The target is a nucleotidyltransferase family protein from Cytophagales, and the sequence used here may be just one domain of it.

Target sequence: MHDHFLTFIRLLNEENVEYVVIGGYAVAKHGYPRYTGDLDIFVSGTRENAEKLLNVMFNFGFGPYDFDLNDFYGEERFVSIGDEPYKIELLTQTLGVTFADVYQNKEVVVSQDVAINFISYNDLIKNKTAVGRPKDLLDLEHLPPSDEQ

The binding site combines a hydrophobic patch (target Phe5, Phe60, Phe62, Ile81, Tyr86 and Ile88), an exposed strand around Ser80, and an acidic stretch that includes Asp66 and Asp71. The binder is a 68-residue minibinder that lays its first helix over the patch and pairs its first strand with the target's strand.

Starting binder: QRPPTDAELLQRAENRVLFGDHVKRKGGSRQYPSSDALLRAFLARYPDISPEMRARVRERWDAVARAQ

Backbone model:
Amino acid sequence: MHDHFLTFIRLLNEENVEYVVIGGYAVAKHGYPRYTGDLDIFVSGTRENAEKLLNVMFNFGFGPYDFDLNDFYGEERFVSIGDEPYKIELLTQTLGVTFADVYQNKEVVVSQDVAINFISYNDLIKNKTAVGRPKDLLDLEHLPPSDEQ
Amino acid sequence: QRPPTDAELLQRAENRVLFGDHVKRKGGSRQYPSSDALLRAFLARYPDISPEMRARVRERWDAVARAQ
Repeated sequence: MHDHFLTFIRLLNEENVEYVVIGGYAVAKHGYPRYTGDLDIFVSGTRENAEKLLNVMFNFGFGPYDFDLNDFYGEERFVSIGDEPYKIELLTQTLGVTFADVYQNKEVVVSQDVAINFISYNDLIKNKTAVGRPKDLLDLEHLPPSDEQ
Repeated sequence: QRPPTDAELLQRAENRVLFGDHVKRKGGSRQYPSSDALLRAFLARYPDISPEMRARVRERWDAVARAQ
């Protein structure tokens, strides 16, 4: 994981943002290491969490006018910053799962002294199944079975 | 709310350049002012840093922008 991504996650932790890493880094965490050019983060869409995310964006290097509360507050919010290989995507809604369940089931891994919240294996399967793009189905074929059932 | 360390400030400048030229949100992509205008706005947030540190920030900003 790039140092810039770990910096962003460290800021999420410092601001007590509710978040879970999904997508390609979660696929790698669960046993299928493949190239991913972005960091995908599922976040709570509450007003409180949105206010914390504004602080994260400022402390990351953005200005106070670059984002506002409506970028992060509510359902169906999506923010993308940068471009591959330095792309971060934040979303308040995805398919097949709810944030509340994903957050409750999260798996924490420490990398370079940074705690990282990952989506659980079972919730990753639900998410990939519901999204169902060709690359998601390919990920499902390559993910090893979990021993936690 | 504490002021950033020199290392933190340089990192913020680098992140602003690497991640700030492509911002997409609901309603489409945003087009930003010139890199020089963005650097001036960035530095305006930190009026109390030394002239040497301002020069270091500018150097880091320009170097990252060229490497894109």

All structures and outcomes here come from computer prediction, and real binding may differ. Each round alters the parent sequence, meaning the best design so far, and is compared with it.

## Round 1: Leu18 and Arg25

Leu18Asp + Arg25Tyr is predicted to bind more weakly than the parent sequence. Leu18, in the binder's first helix, lies against target His4 and Tyr86; aspartate hydrogen-bonds to His4 but loses Tyr86. On the binder's first strand, tyrosine keeps Arg25's hydrogen bond to the target's Asp66 backbone but cannot replace its salt bridge with Asp71. Either loss could be responsible.

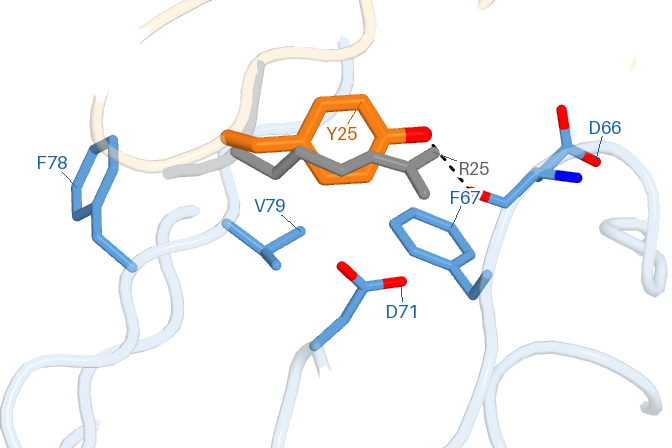
Arg25Tyr near target Asp66, Phe67 and Asp71, with the old side chain in gray, the new one in orange and target residues in blue. Dashes in these pictures mark polar contacts in a single prediction; the text counts only contacts that most of the models share.

## Round 2: Arg45

With Arg45Asp, predicted binding is essentially unchanged. From the binder's second helix, arginine hydrogen-bonds to the backbone of target Gly61 and Phe62. The shorter aspartate only rests against target Pro64. Binder Arg16 picks up a hydrogen bond to Gly61, which may compensate. The parent sequence stays.

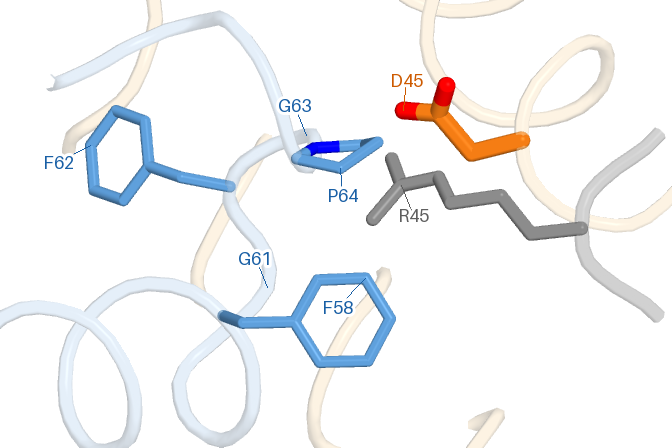
Arg45Asp beside target Gly61, Phe62 and Pro64.

## Round 3: Lys24

Lys24Thr is predicted to boost binding and is carried forward. Both residues make the same backbone pairing with target Ser80, while nearby binder His22 gains a hydrogen bond to target Asp83. Threonine's branched side chain generally suits strands, but the contacts at this position offer no explanation for the gain.

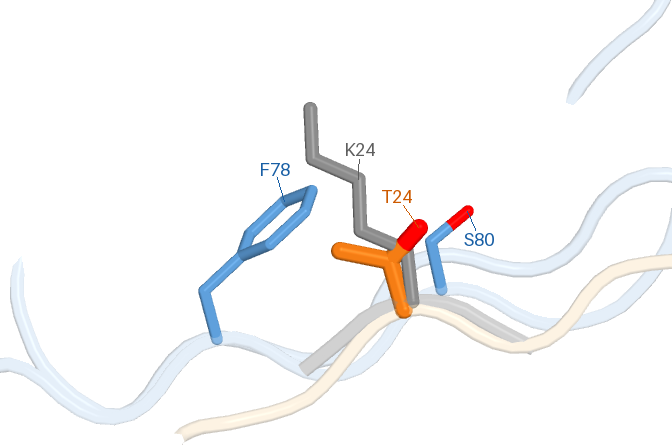
Lys24Thr next to target Phe78 and Ser80.

## Round 4: Tyr46

Tyr46Asp underperforms in silico by a wide margin. This binder loop tyrosine only grazes target Phe58, and aspartate makes no lasting contact. So small a loss hardly accounts for the result; the ring may instead help hold the binder in shape.

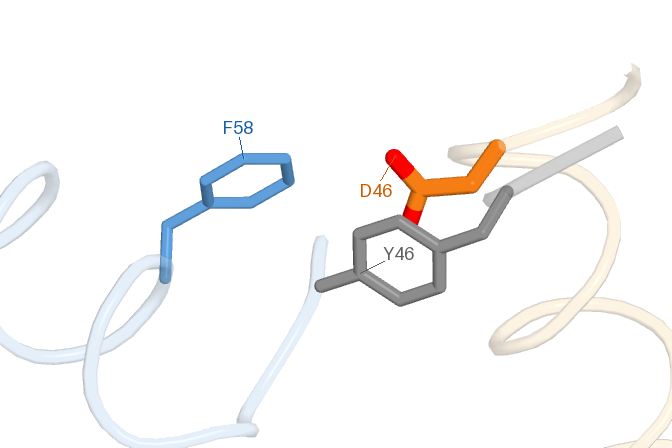
Tyr46Asp near target Phe58.

## Round 5: Phe42

Phe42Gly is predicted to bind far more weakly, and the model can no longer place the binder reliably. Phe42, in the second helix, has only a glancing contact with target Gly61. Glycine removes a large hydrophobic group and favors helices poorly, so damage to the binder's fold is a plausible cause.

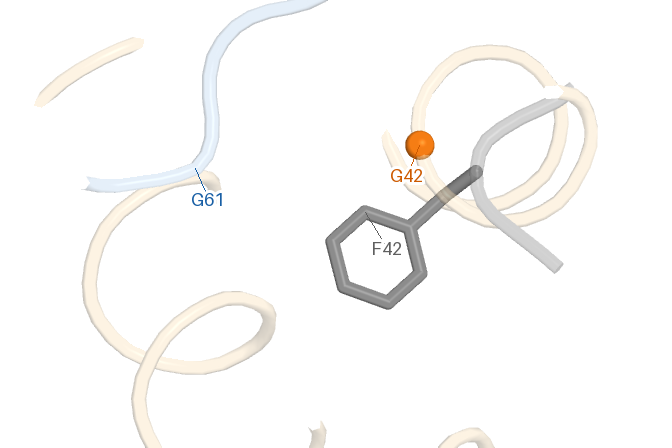
Phe42Gly near target Gly61.

## Round 6: Lys26

Predicted binding is improved by Lys26Thr, which joins Thr24 in the parent sequence. The lysine, in the loop after the binder's first strand, merely brushes target Phe78. Threonine hydrogen-bonds to the backbone of target Glu76 and Phe78, and its own backbone pairs with Phe78. This probably secures the end of the strand pairing.

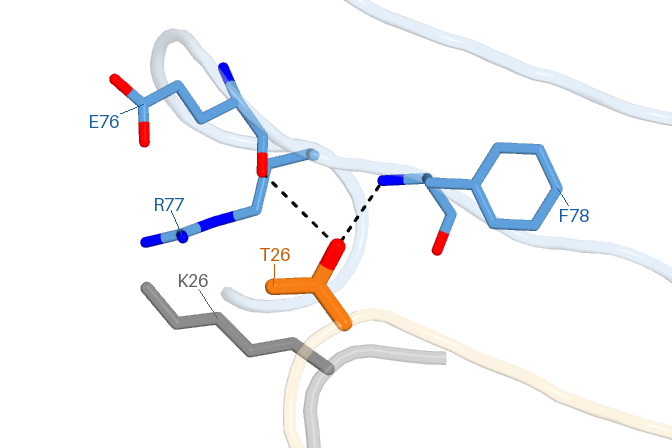
Lys26Thr alongside target Glu76, Arg77 and Phe78.

## Round 7: Tyr32 and Tyr46

Tyr32Asp + Tyr46Arg is predicted to diminish binding sharply. Binder Tyr32 reaches from a loop to hydrogen-bond with target Asp66. Aspartate loses that contact and may be repelled by the acidic surface. Arg46, like Asp46 earlier, finds no stable partner on the target. Since replacing Tyr46 was already costly alone, the effect of Tyr32Asp remains uncertain.

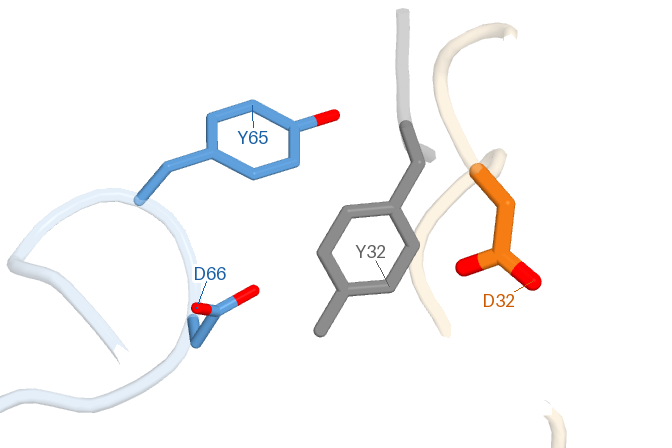
Tyr32Asp near target Tyr65 and Asp66.

## Round 8: His22

His22Arg underperforms the parent sequence in silico. Arginine preserves the first strand's backbone pairing with target Gly82 and adds a salt bridge to Asp83. Elsewhere, however, binder Tyr32 loses its hydrogen bond to target Asp66, and binder Pro33 and Phe42 lose contacts too. An exposed salt bridge often earns little, and this one may come with a shift in how the binder sits.

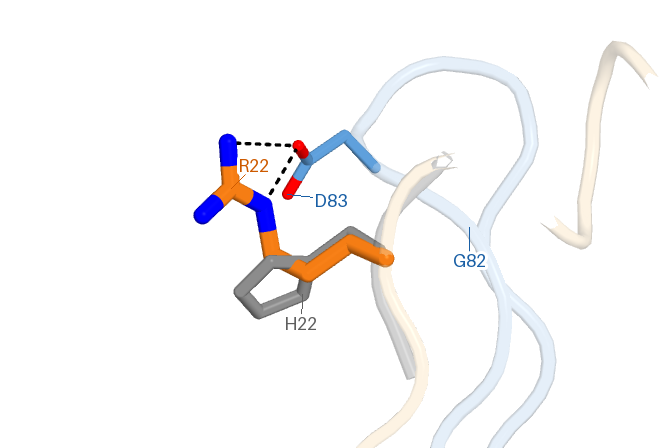
His22Arg beside target Gly82 and Asp83.

## Round 9: Thr24

Thr24Lys leaves predicted binding about the same, so threonine stays. The backbone pairing with target Ser80 again survives the swap. This reverses round 3 without erasing its gain, which suggests that threonine's advantage depends on the surrounding sequence, now containing Thr26, or was never robust.

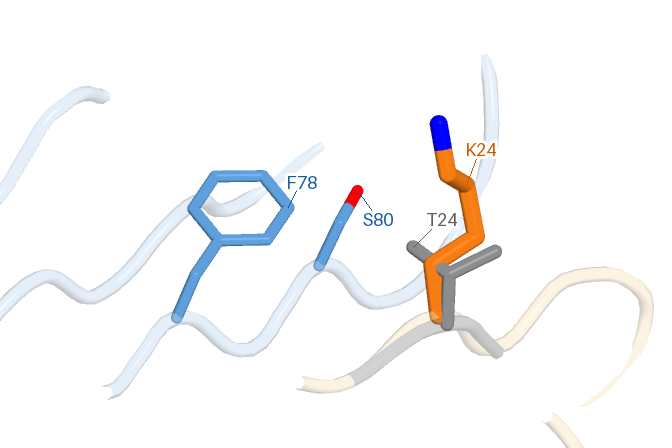
Thr24Lys next to target Phe78 and Ser80.

## Round 10: Arg12 and Arg16

For Arg12Met + Arg16Phe, predicted binding is unchanged, and the pair is not kept. Both positions are in the binder's first helix. Met12 gives up hydrogen bonds to target Asn59 but still covers Phe60 and Gly61. Phe16 gives up the salt bridge to target Asp66 but still covers Gly61 and Phe62. Nonpolar contact with this loop seems able to stand in for the polar links.

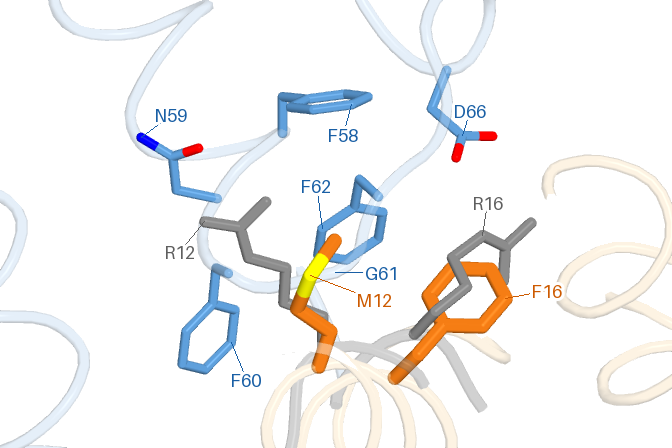
Arg12Met + Arg16Phe along target Asn59, Phe60, Gly61, Phe62 and Asp66.

## Round 11: Arg30

Predicted binding is greatly reduced by Arg30Phe. From the binder's second strand, arginine forms salt bridges with target Asp68 and Asp71, hydrogen-bonds to the Tyr65 backbone, and lies across Asp66 and Phe67. Phenylalanine holds no consistent contact. An uncharged ring that cannot donate hydrogen bonds is probably a poor match for this acidic stretch.

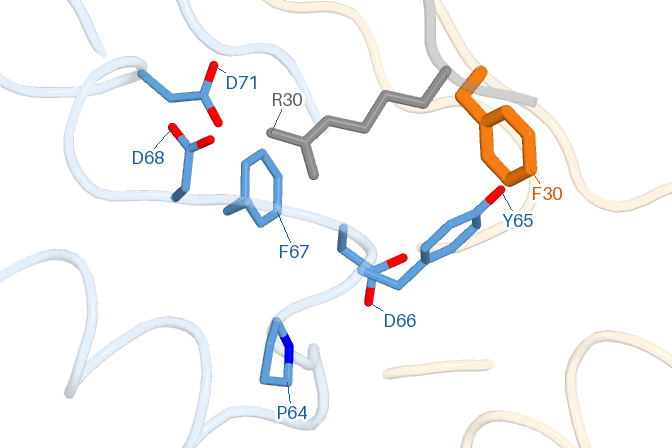
Arg30Phe facing target Tyr65, Asp66, Asp68 and Asp71.

## Round 12: Arg16

The Arg16Lys variant is predicted to bind more weakly. Lysine keeps the salt bridge to target Asp66 and the contacts with Gly61 and Phe62, but fits less closely against Asp66. Binder Arg30 also loses its salt bridge to target Asp68. Given that phenylalanine was tolerated in round 10, the fit of this side chain may matter more than its charge.

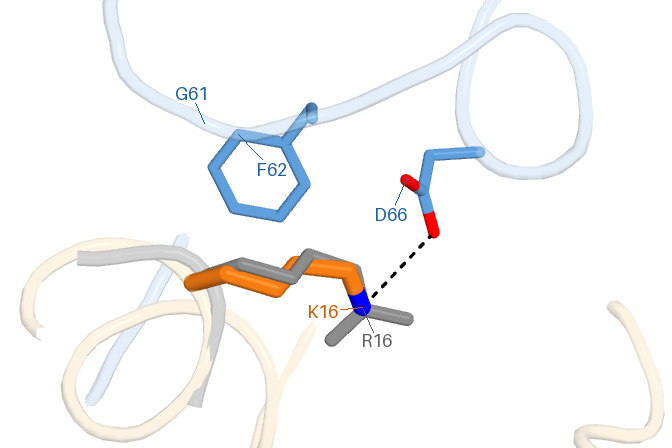
Arg16Lys near target Gly61, Phe62 and Asp66.

## Round 13: Arg16 and Thr26

Arg16Met + Thr26Arg outperforms the parent sequence in silico, and both substitutions are carried forward. Methionine drops the salt bridge to target Asp66 and extends its contact to Phe60, as well as Gly61 and Phe62, a natural setting for a flexible hydrophobic chain. Arg26 trades threonine's backbone hydrogen bonds for contact with target Asn70, Asp71 and Arg77, despite sharing Arg77's positive charge. Neither substitution is tested alone, so the credit belongs to the pair.

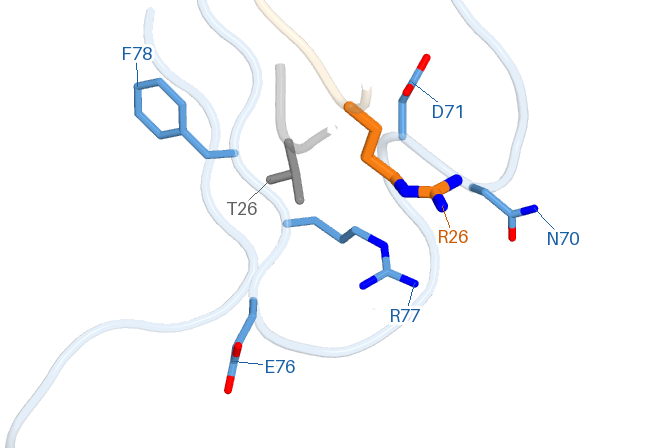
Thr26Arg among target Asn70, Asp71, Glu76, Arg77 and Phe78.

## Round 14: Arg12

Arg12Met, this time alone, makes no appreciable difference to predicted binding and is not adopted. As in round 10, the hydrogen bonds to target Asn59 disappear while contact with Phe60 and Gly61 remains. Those bonds appear dispensable, perhaps because water can satisfy the same groups.

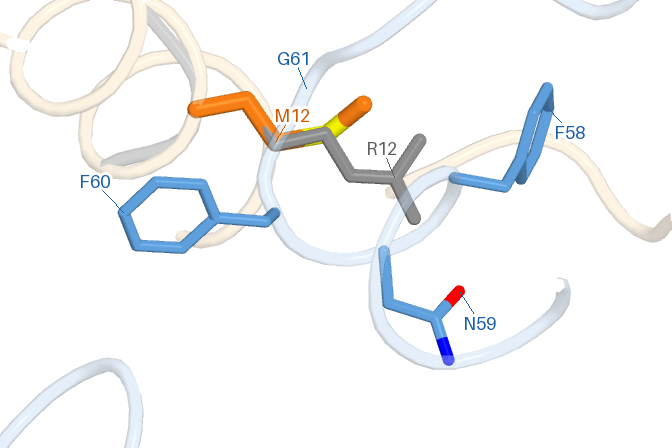
Arg12Met beside target Asn59, Phe60 and Gly61.

## Round 15: Gln1

Predicted binding holds steady with Gln1Glu, and the parent sequence is retained. Either residue at the binder's N-terminus only skims target Phe58, so the added negative charge probably has little to act on.

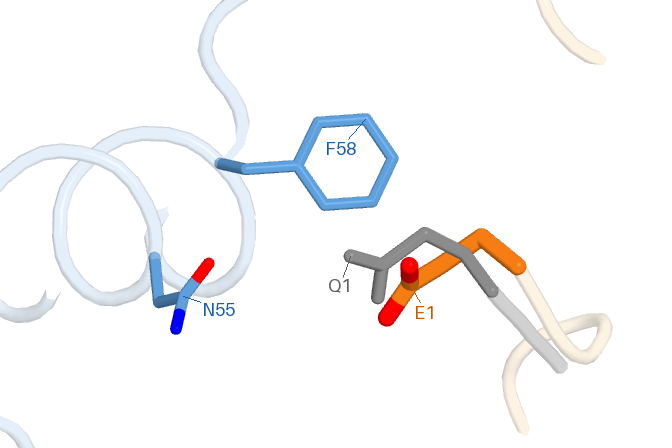
Gln1Glu near target Asn55 and Phe58.

## Round 16: Gly20

Gly20His is predicted to bind much more weakly. Both residues make only slight contact with target Phe62, and binder His22 loses its hydrogen bond to target Asp83, which seems too little to explain the drop. Position 20 lies in the turn between the binder's first helix and first strand, where glycine may allow a backbone shape that histidine resists.

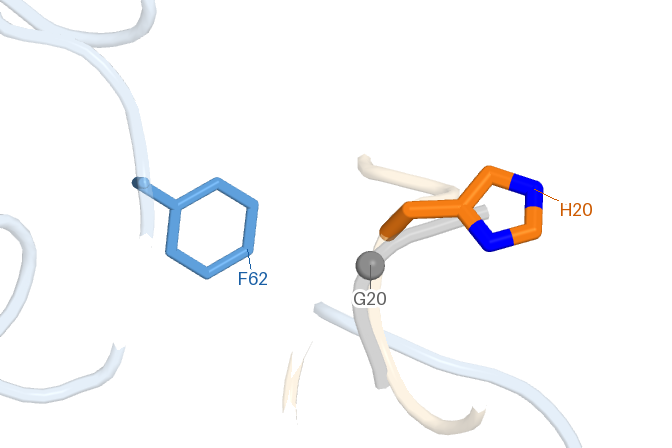
Gly20His near target Phe62.

## Round 17: Arg45

Arg45Met performs on a par with the parent sequence in silico and is not kept. Methionine replaces arginine's hydrogen bonds to the backbone of target Gly61 and Phe62 with simple contact against Phe62, while still touching Gly63. With positive, negative and nonpolar side chains all tolerated, this position appears to contribute little.

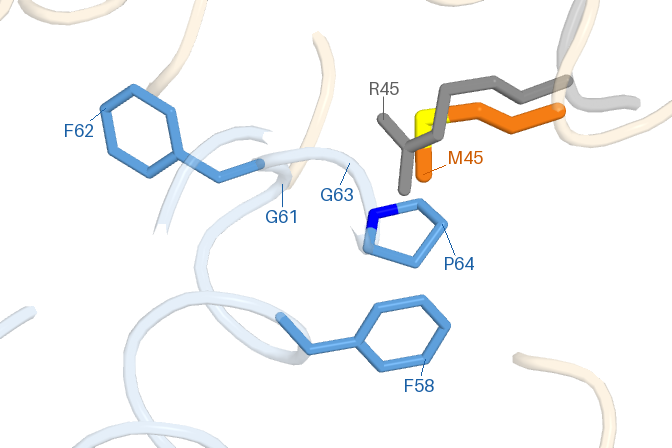
Arg45Met beside target Gly61, Phe62 and Gly63.

## Round 18: Phe19 and Arg30

Phe19Trp + Arg30Leu is predicted to diminish binding. Binder Phe19, at the end of the first helix, nestles among target His4, Phe5, Phe60, Ile81, Tyr86 and Ile88. Tryptophan keeps these contacts, loses one with Lys87 and adds a hydrogen bond to the Tyr86 backbone. Leu30 forfeits arginine's salt bridge, which in this parent sequence is with target Asp66. Round 11 makes position 30 the likelier cause, though tryptophan's own effect is unknown.

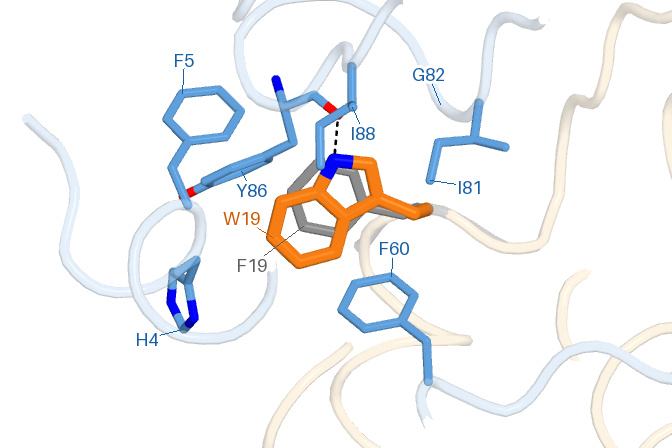
Phe19Trp among target His4, Phe5, Phe60, Ile81, Tyr86 and Ile88.

## The resulting design

The best design is the one from round 13, which differs from the start by Arg16Met + Lys24Thr + Lys26Arg. It is predicted to bind far more tightly than the starting binder, and its interface is modelled with confidence.

Final binder: QRPPTDAELLQRAENMVLFGDHVTRRGGSRQYPSSDALLRAFLARYPDISPEMRARVRERWDAVARAQ

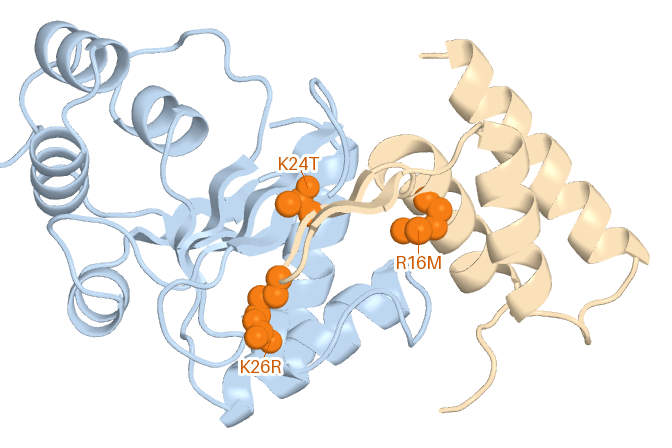
The whole final complex, with the target in pale blue, the binder in pale orange and the side chains that differ from the start as orange spheres.

## What this target wants

The predictions favor a binder that covers the hydrophobic patch, pairs with the exposed strand and brings positive charge to the acidic stretch. On the patch, the modelled interface centers on an aromatic ring at binder position 19, flanked by Leu18 and a methionine at 16. Binder positions 22 and 24 pair with target Gly82 and Ser80 through their backbones, with histidine preferred to arginine at 22 and threonine only tentatively preferred at 24.

For the acidic stretch, the clearest preference is arginine at binder position 30, and Arg25 and Tyr32 are also worth keeping, though neither is changed alone. Position 26 does well as threonine bonding to the target backbone, or as arginine in combination with Met16. Positions 1, 12 and 45 tolerate the alternatives tried.

The predictions argue against nonpolar residues at binder position 30 and lysine at 16. They also warn against treating Gly20, Phe42 and Tyr46 as free positions: these binder residues hardly meet the target, yet the replacements tried sharply reduce predicted binding, probably because the originals support the shape that presents everything else.